# Substitutions in a nanobody against a Lacal_2735 family protein

Our target is a Lacal_2735 family protein from Flavobacteriaceae: MENDELKNIRSWFGSLPEKRKFEIHQAARLTYNSCAIEGNSLSENETFNLIVSELYKREVGKSNKNEKSR

Our first template is this nanobody, numbered sequentially along its chain: QVQLVESGGGLVQPGGSLRLSCAASGFTSSDYDSLSMGWFRQAPGQGLEAVAAINVQKGTTYYADSVKGRFTISRDNSKNTLYLQMNSLRAEDTAVYYCAAIVVLSDPSGLLRHYWGQGTLVTVSS

The two are predicted to dock like this:
Amino acid sequence: MENDELKNIRSWFGSLPEKRKFEIHQAARLTYNSCAIEGNSLSENETFNLIVSELYKREVGKSNKNEKSR
Amino acid sequence: QVQLVESGGGLVQPGGSLRLSCAASGFTSSDYDSLSMGWFRQAPGQGLEAVAAINVQKGTTYYADSVKGRFTISRDNSKNTLYLQMNSLRAEDTAVYYCAAIVVLSDPSGLLRHYWGQGTLVTVSS
Repeated sequence: MENDELKNIRSWFGSLPEKRKFEIHQAARLTYNSCAIEGNSLSENETFNLIVSELYKREVGKSNKNEKSR
Repeated sequence: QVQLVESGGGLVQPGGSLRLSCAASGFTSSDYDSLSMGWFRQAPGQGLEAVAAINVQKGTTYYADSVKGRFTISRDNSKNTLYLQMNSLRAEDTAVYYCAAIVVLSDPSGLLRHYWGQGTLVTVSS
């Protein structure tokens, strides 16, 4: 992961309401538990950071790339 | 090194009160840019539910609709302890309650960390 993108992800995550942060936290735990049952080697914190990164890309990537239609 | 240890669970009548505590160790205020702490619960046969959360620096809070007006989250900075005051308890509040934390470290690596306690059982029974 590039250092500049990591800083952007941190800033974005830090700006989220507490509700949103804890929803993401919950999703990470559910994902980790499912993957651990299947023998996946990712730690829970690695899973958390992957989920945060993916959500950032979807939400910020849409905003950055999306030309407002209509 | 970071540990979250819950206590204060037990059996209580409907309408009663309990205060849950979460002792946090291994945190230092200079090690992180942001710290959010909170409580999840999981009732038998149910999924995990975020109950309440607080941003330690800003003091901003979140409460699930099902607990607003009955539960209060608070923190004692001098003891590094998170509390959940639960009043007007109902049978549907029966669950294992987990303390949780999300940390954005000061380290330039920018890693996010999250932590969970082992849980404390709250049973509300008539």

The structures and effects on binding we discuss are computed, so take them as plausible estimates rather than measurements.

Round 1. The set A100K, P108T and R113T is predicted to underperform the template by far. In the binder's CDR3 loop, Ala100 grazes target Phe22 and His25, Pro108 grazes target Asn3, and Arg113 rests against target Asn45. The variant cannot be placed reliably, so we cannot single out a culprit. The template stays.

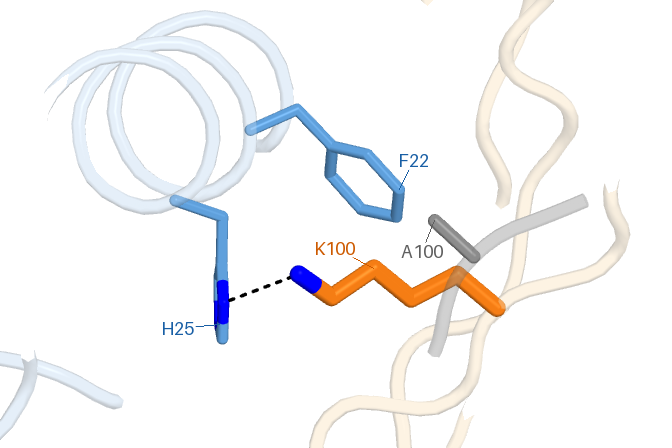
A100K beside target Phe22 and His25, with the old side chain gray, the new one orange and target residues blue. The close-ups each come from a single predicted structure, whose polar contacts are dashed; some don't hold up in repeat predictions, and the text doesn't count them.

Round 2. With L111W, affinity will probably stay put. Leu111 in CDR3 hardly reaches target Asn49, whereas the broad tryptophan ring lies against both that residue and target Leu6. The extra contact brings no evident benefit, and we keep leucine.

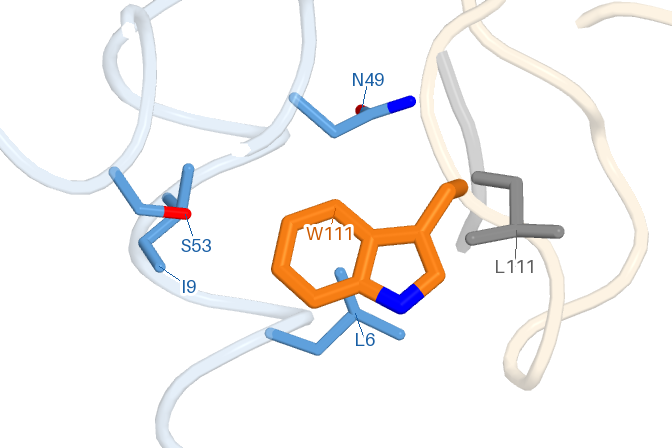
L111W with target Leu6, Ile9, Asn49 and Ser53.

Round 3. Incorporating S106W, L112T and R113Q is expected to leave affinity about the same. Binder residue 106 still only brushes target Arg10. Thr112 keeps leucine's contacts with target Phe13 and Phe48, loses target Val52 and adds a hydrogen bond to target Asn49. Binder Gln113 and His114 gain hydrogen bonds to target Asn45, while binder Asp33 loses its salt bridge to target Arg10. Gains and losses may cancel, and nothing carries forward.

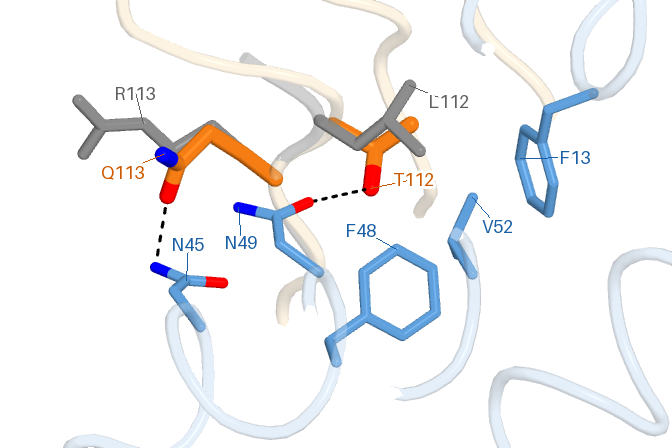
L112T and R113Q with target Phe13, Asn45, Phe48, Asn49 and Val52.

Round 4. Next is G38E, and predicted affinity is maintained. Gly38 in CDR1 scarcely meets target Phe22; glutamate lies against it and hydrogen-bonds to target His25. Around that same phenylalanine, binder Ala50 and Tyr62 gain contact while binder Ser36 and Ile102 lose it. Packing seems merely redistributed, and the template stands.

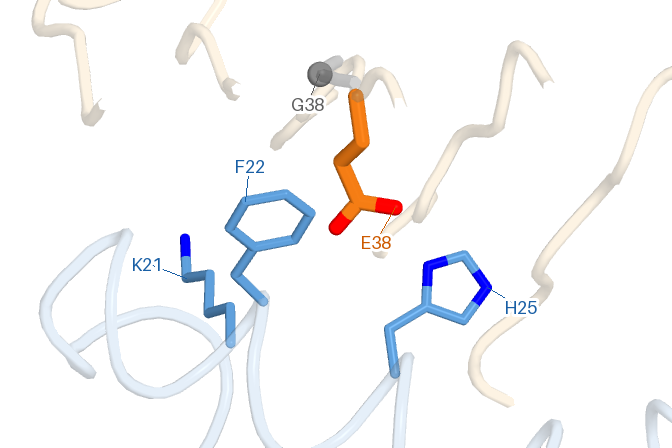
G38E with target Lys21, Phe22 and His25.

Round 5. The substitution A100N roughly matches the template in predicted binding. The binder's alanine lightly touches target Phe22 and His25, and asparagine settles against the histidine. There appears to be room for a modest polar side chain, but no reward, so alanine remains.

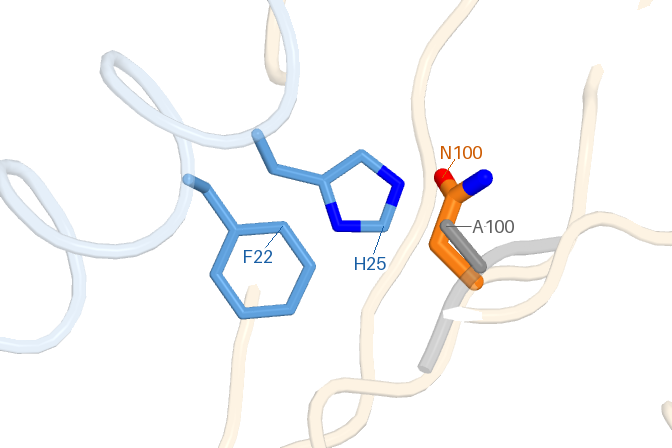
A100N with target Phe22 and His25.

Round 6. Given S34D and L111R, affinity is predicted to hold steady. In CDR1, Asp34 turns a glancing contact with target Lys21 into a salt bridge, and in CDR3, Arg111 sits more fully against target Asn49. An exposed charge pair may barely repay the cost of shedding water. Neither substitution is kept.

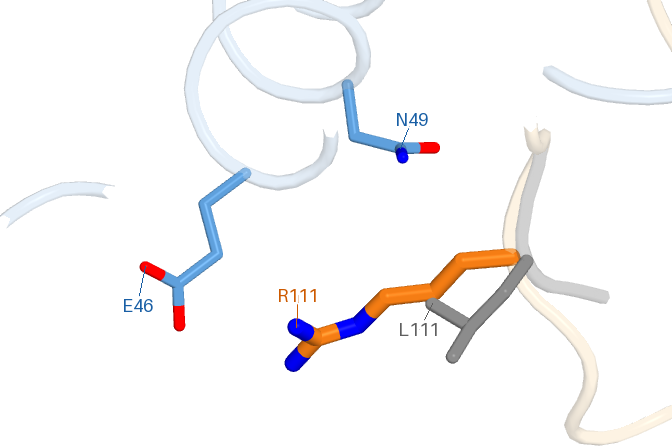
L111R with target Glu46 and Asn49.

Round 7. Incorporating D107M and R113K is predicted to boost affinity. Binder Asp107 only skims target Arg10, but now the backbones of binder Met107 and Gly110 both hydrogen-bond to it. Lys113 leans on target Asn45 as arginine does. Perhaps CDR3 fits better around target Arg10, even without the acidic side chain, though we cannot divide the credit. Both substitutions enter the template.

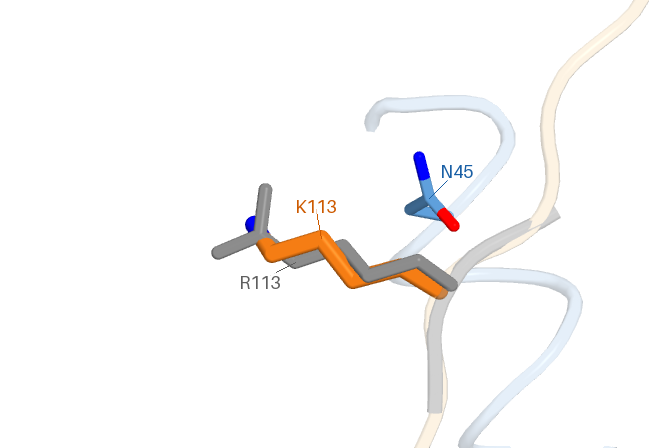
R113K with target Asn45.

Round 8. Now come Y62K, M107W and K113H, and predicted affinity worsens sharply. In the template, Tyr62 of CDR2 lies against target Glu18 and Lys19, the Met107 backbone bonds to target Arg10, and Lys113 meets target Asn45. All three sites change at once, and no dependable complex emerges to show which matters. We keep the template.

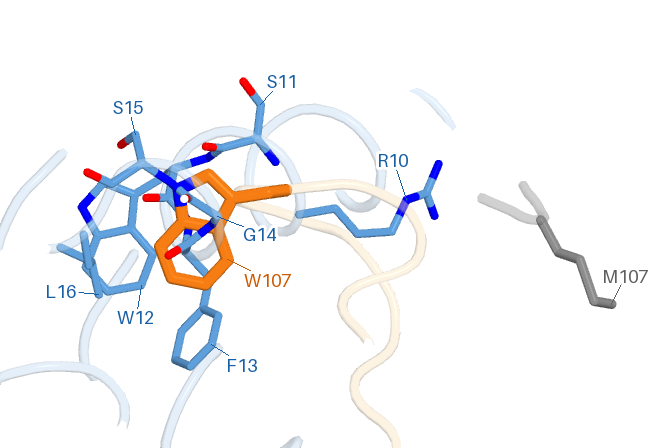
M107W laid onto the template's pose, with target residues Arg10 through Leu16.

Round 9. On its own, K113T is predicted to underperform the template. Both binder side chains rest against target Asn45, so the contacts do not explain the loss. A long, flexible residue may suit this spot better than a short, branched one, which would fit the tolerance of arginine and glutamine. Lysine stays.

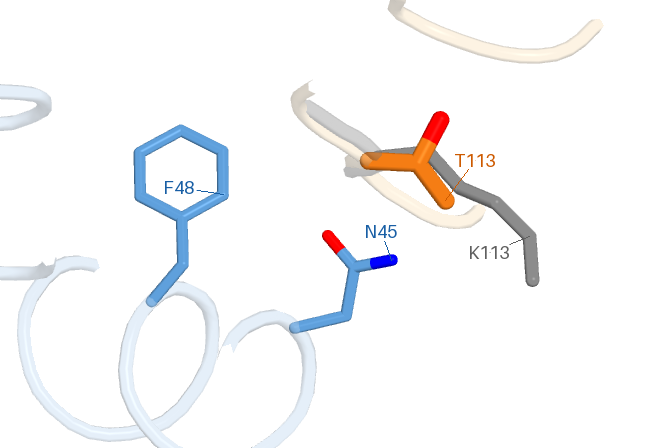
K113T with target Asn45 and Phe48.

Round 10. With Y62W, we expect affinity to fall steeply. The binder's tyrosine lies along target Glu18 and Lys19, and with tryptophan the nanobody has no convincing placement. Being aromatic is apparently not enough; the larger ring may fit poorly against those long, charged side chains. Tyrosine is retained.

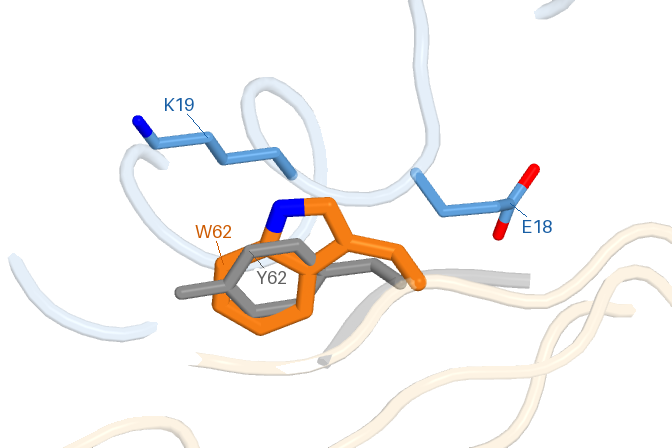
Y62W laid onto the template's pose, with target Glu18 and Lys19.

Round 11. Introducing H114N raises predicted affinity. Asparagine in this CDR3 position gives up histidine's hydrogen bond to target His25 and its contact with target Glu44, but still lies against target His25 and Phe48 and keeps a backbone bond to target Asn45. Nearby, binder Leu111 reaches target Leu6, and the binder's Leu112 backbone bonds to target Asn45. The smaller residue may let its neighbours settle closer. Asn114 joins the template.

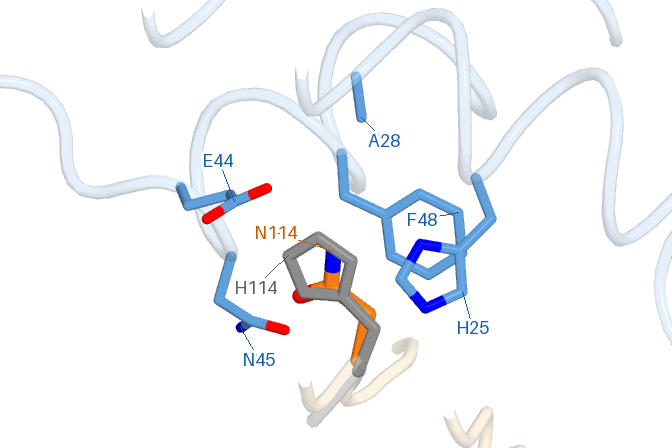
H114N with target His25, Glu44, Asn45 and Phe48.

Round 12. We turn to S36T, P108G and N114P, and modelled affinity is much worse. Ser36 in the template's CDR1 hydrogen-bonds to target Glu18 and Lys21, Pro108 brushes target Arg10, and the Asn114 backbone bonds to target Asn45. Removing one proline and adding another could reshape CDR3, but without a trustworthy structure that is conjecture. All three are dropped.

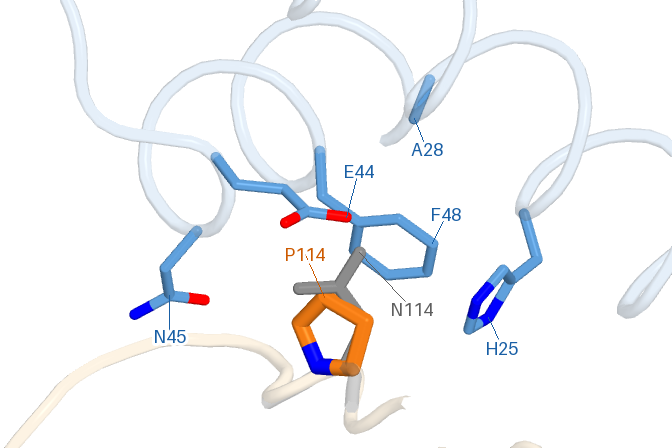
N114P with target His25, Glu44, Asn45 and Phe48.

Round 13. The substitution L112F is predicted to trail the template by a wide margin. Binder Leu112 nestles against a hydrophobic patch of target Phe13, Phe48 and Val52. Phenylalanine keeps those partners and also reaches target Ile9 and Arg10, while binder Leu111 comes away from target Asn49. These contacts hardly explain so large a loss, though the ring may be too bulky. Leucine stays.

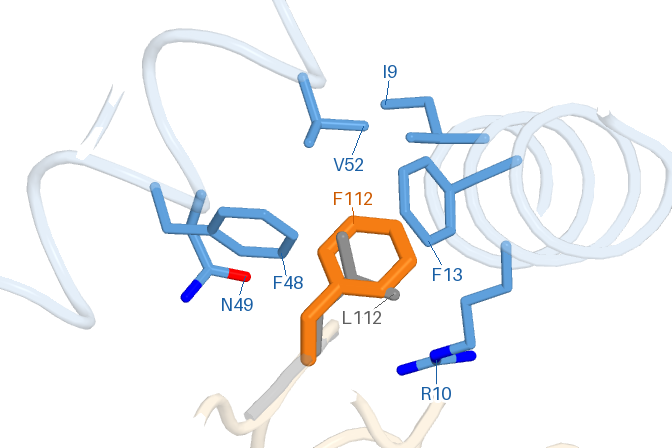
L112F with target Ile9, Arg10, Phe13, Phe48 and Val52.

Round 14. In the case of G38V, I102F and L105D, affinity is expected to decrease greatly. Binder Ile102 sits among target Phe13, Lys21, Phe22, His25 and Phe48, binder Gly38 is near target Phe22, and the binder's Leu105 backbone bonds to target Arg10. Added bulk could crowd this aromatic centre, but the variant's position is uncertain and no substitution is isolated. The template is unchanged.

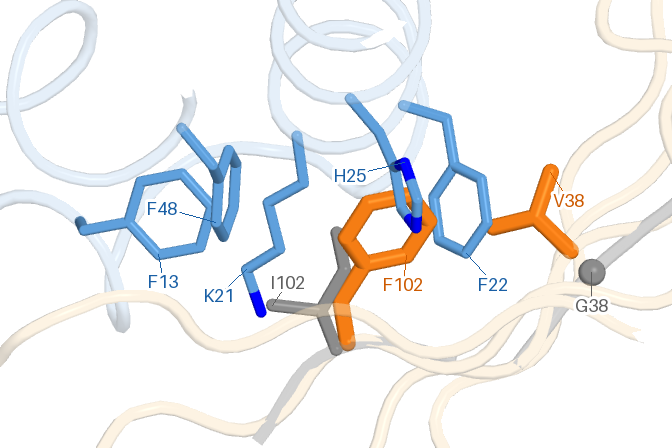
I102F and G38V laid onto the template's pose, with target Phe13, Phe22, His25 and Phe48.

Round 15. Incorporating Y62D, V104L and N114H is predicted to reduce affinity severely. Binder Asp62 hydrogen-bonds to the backbone of target Glu18 and Lys19, but puts a negative charge beside that glutamate. Leu104 loses valine's contact with target Phe13, and binder Met107 loses its bond to target Arg10. His114 regains its bond to target His25, yet reverses a favorable substitution. Any of these may contribute, and none is adopted.

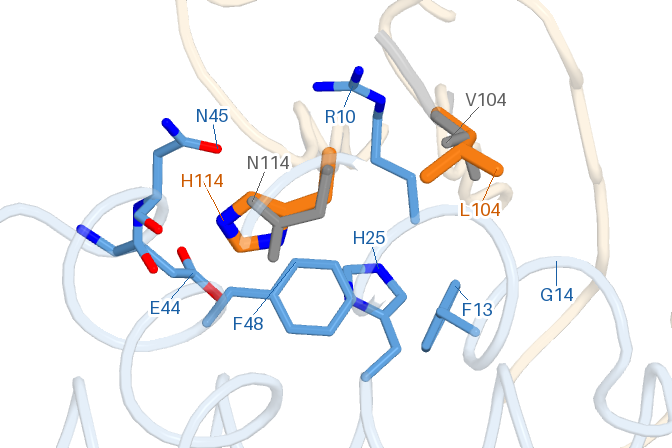
N114H and V104L with target Arg10, Phe13, His25, Glu44 and Phe48.

Round 16. Next are V104I, L105P and L111W, and predicted affinity improves. Binder Ile104 touches target Arg10 but loses target Phe13, Pro105 preserves the backbone bond to that arginine, and binder Asp33 forms a salt bridge with it. Trp111 covers target Leu6 and Asn49 without leucine's contact to target Ile9. Proline may steady the loop, and L111W alone is neutral in round 2, but the credit belongs to the set. It becomes the template.

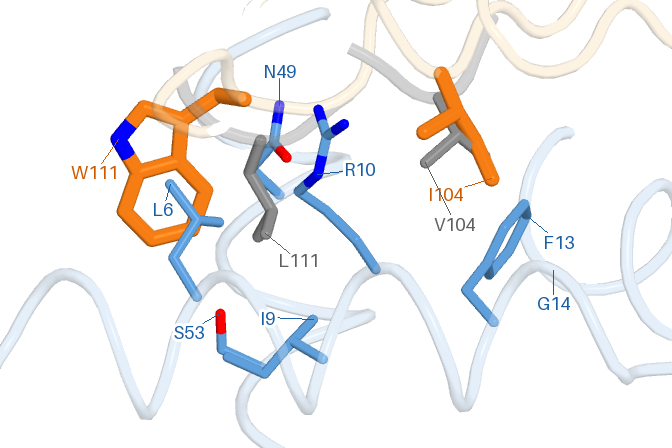
L111W and V104I with target Leu6, Ile9, Arg10, Phe13 and Asn49.

Round 17. The set G38V, P108E and L112V falls far short of the template in predicted binding. Binder Gly38 and Pro108 only skim target Phe22 and Arg10, respectively, while binder Leu112 fills the hydrophobic patch. Valine might be too short there, or awkward at binder position 38, but we have no reliable complex to check. The template holds.

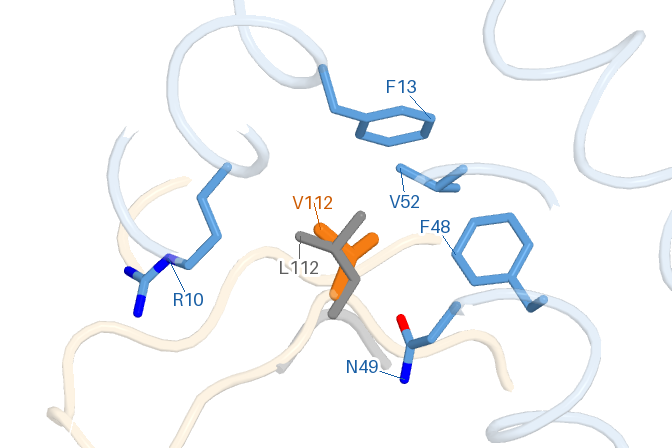
L112V with target Phe13, Phe48 and Val52.

Round 18. With N55S and L112Q, affinity is expected to decrease. In CDR2, the shorter Ser55 still touches target Glu18 but loses asparagine's hydrogen bond. Binder Gln112 reaches target Arg10, yet loses target Val52 and the backbone bond to target Asn45. Either the missing bonds or a polar amide against the target's phenylalanines could be responsible. Neither substitution is kept.

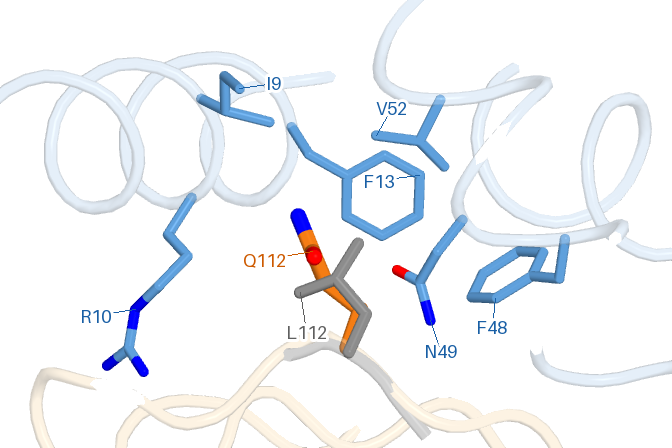
L112Q with target Arg10, Phe13, Phe48 and Val52.

The best design overall comes from round 16. It carries V104I, L105P, D107M, L111W, R113K and H114N, all in CDR3, has a confidently modelled interface, and is predicted to bind far better than the start.

Here is its sequence: QVQLVESGGGLVQPGGSLRLSCAASGFTSSDYDSLSMGWFRQAPGQGLEAVAAINVQKGTTYYADSVKGRFTISRDNSKNTLYLQMNSLRAEDTAVYYCAAIVIPSMPSGWLKNYWGQGTLVTVSS

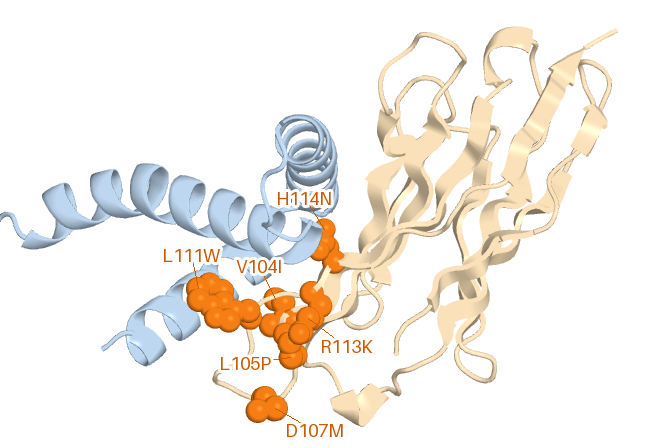
The whole final complex, with the target pale blue, the binder pale orange and side chains that differ from the start as orange spheres.

So what does this target want? The predictions favor aliphatic side chains against its aromatic residues: binder Ile102 amid target Phe13, Phe22, His25 and Phe48, and binder Leu112 on the patch extending to target Val52. Framework Phe40 and Trp116, never varied here, add aromatic packing around target His25. Near target Glu18 and Lys19, the favored binder keeps Ser36 and Asn55 for hydrogen bonds and Tyr62 for packing.

The predictions also favor surrounding target Arg10 with binder Asp33 and the CDR3 backbone at 105, 107 and 110. Further along the binder, they prefer lysine to threonine at 113, and compact asparagine to histidine at 114.

They argue against tryptophan at binder position 62 and phenylalanine at 112. Valine at 38 and phenylalanine at 102 are suspect too, though seen only in combinations. And they caution against chasing contacts, since an added salt bridge or a larger ring can touch more of this target without improving predicted affinity.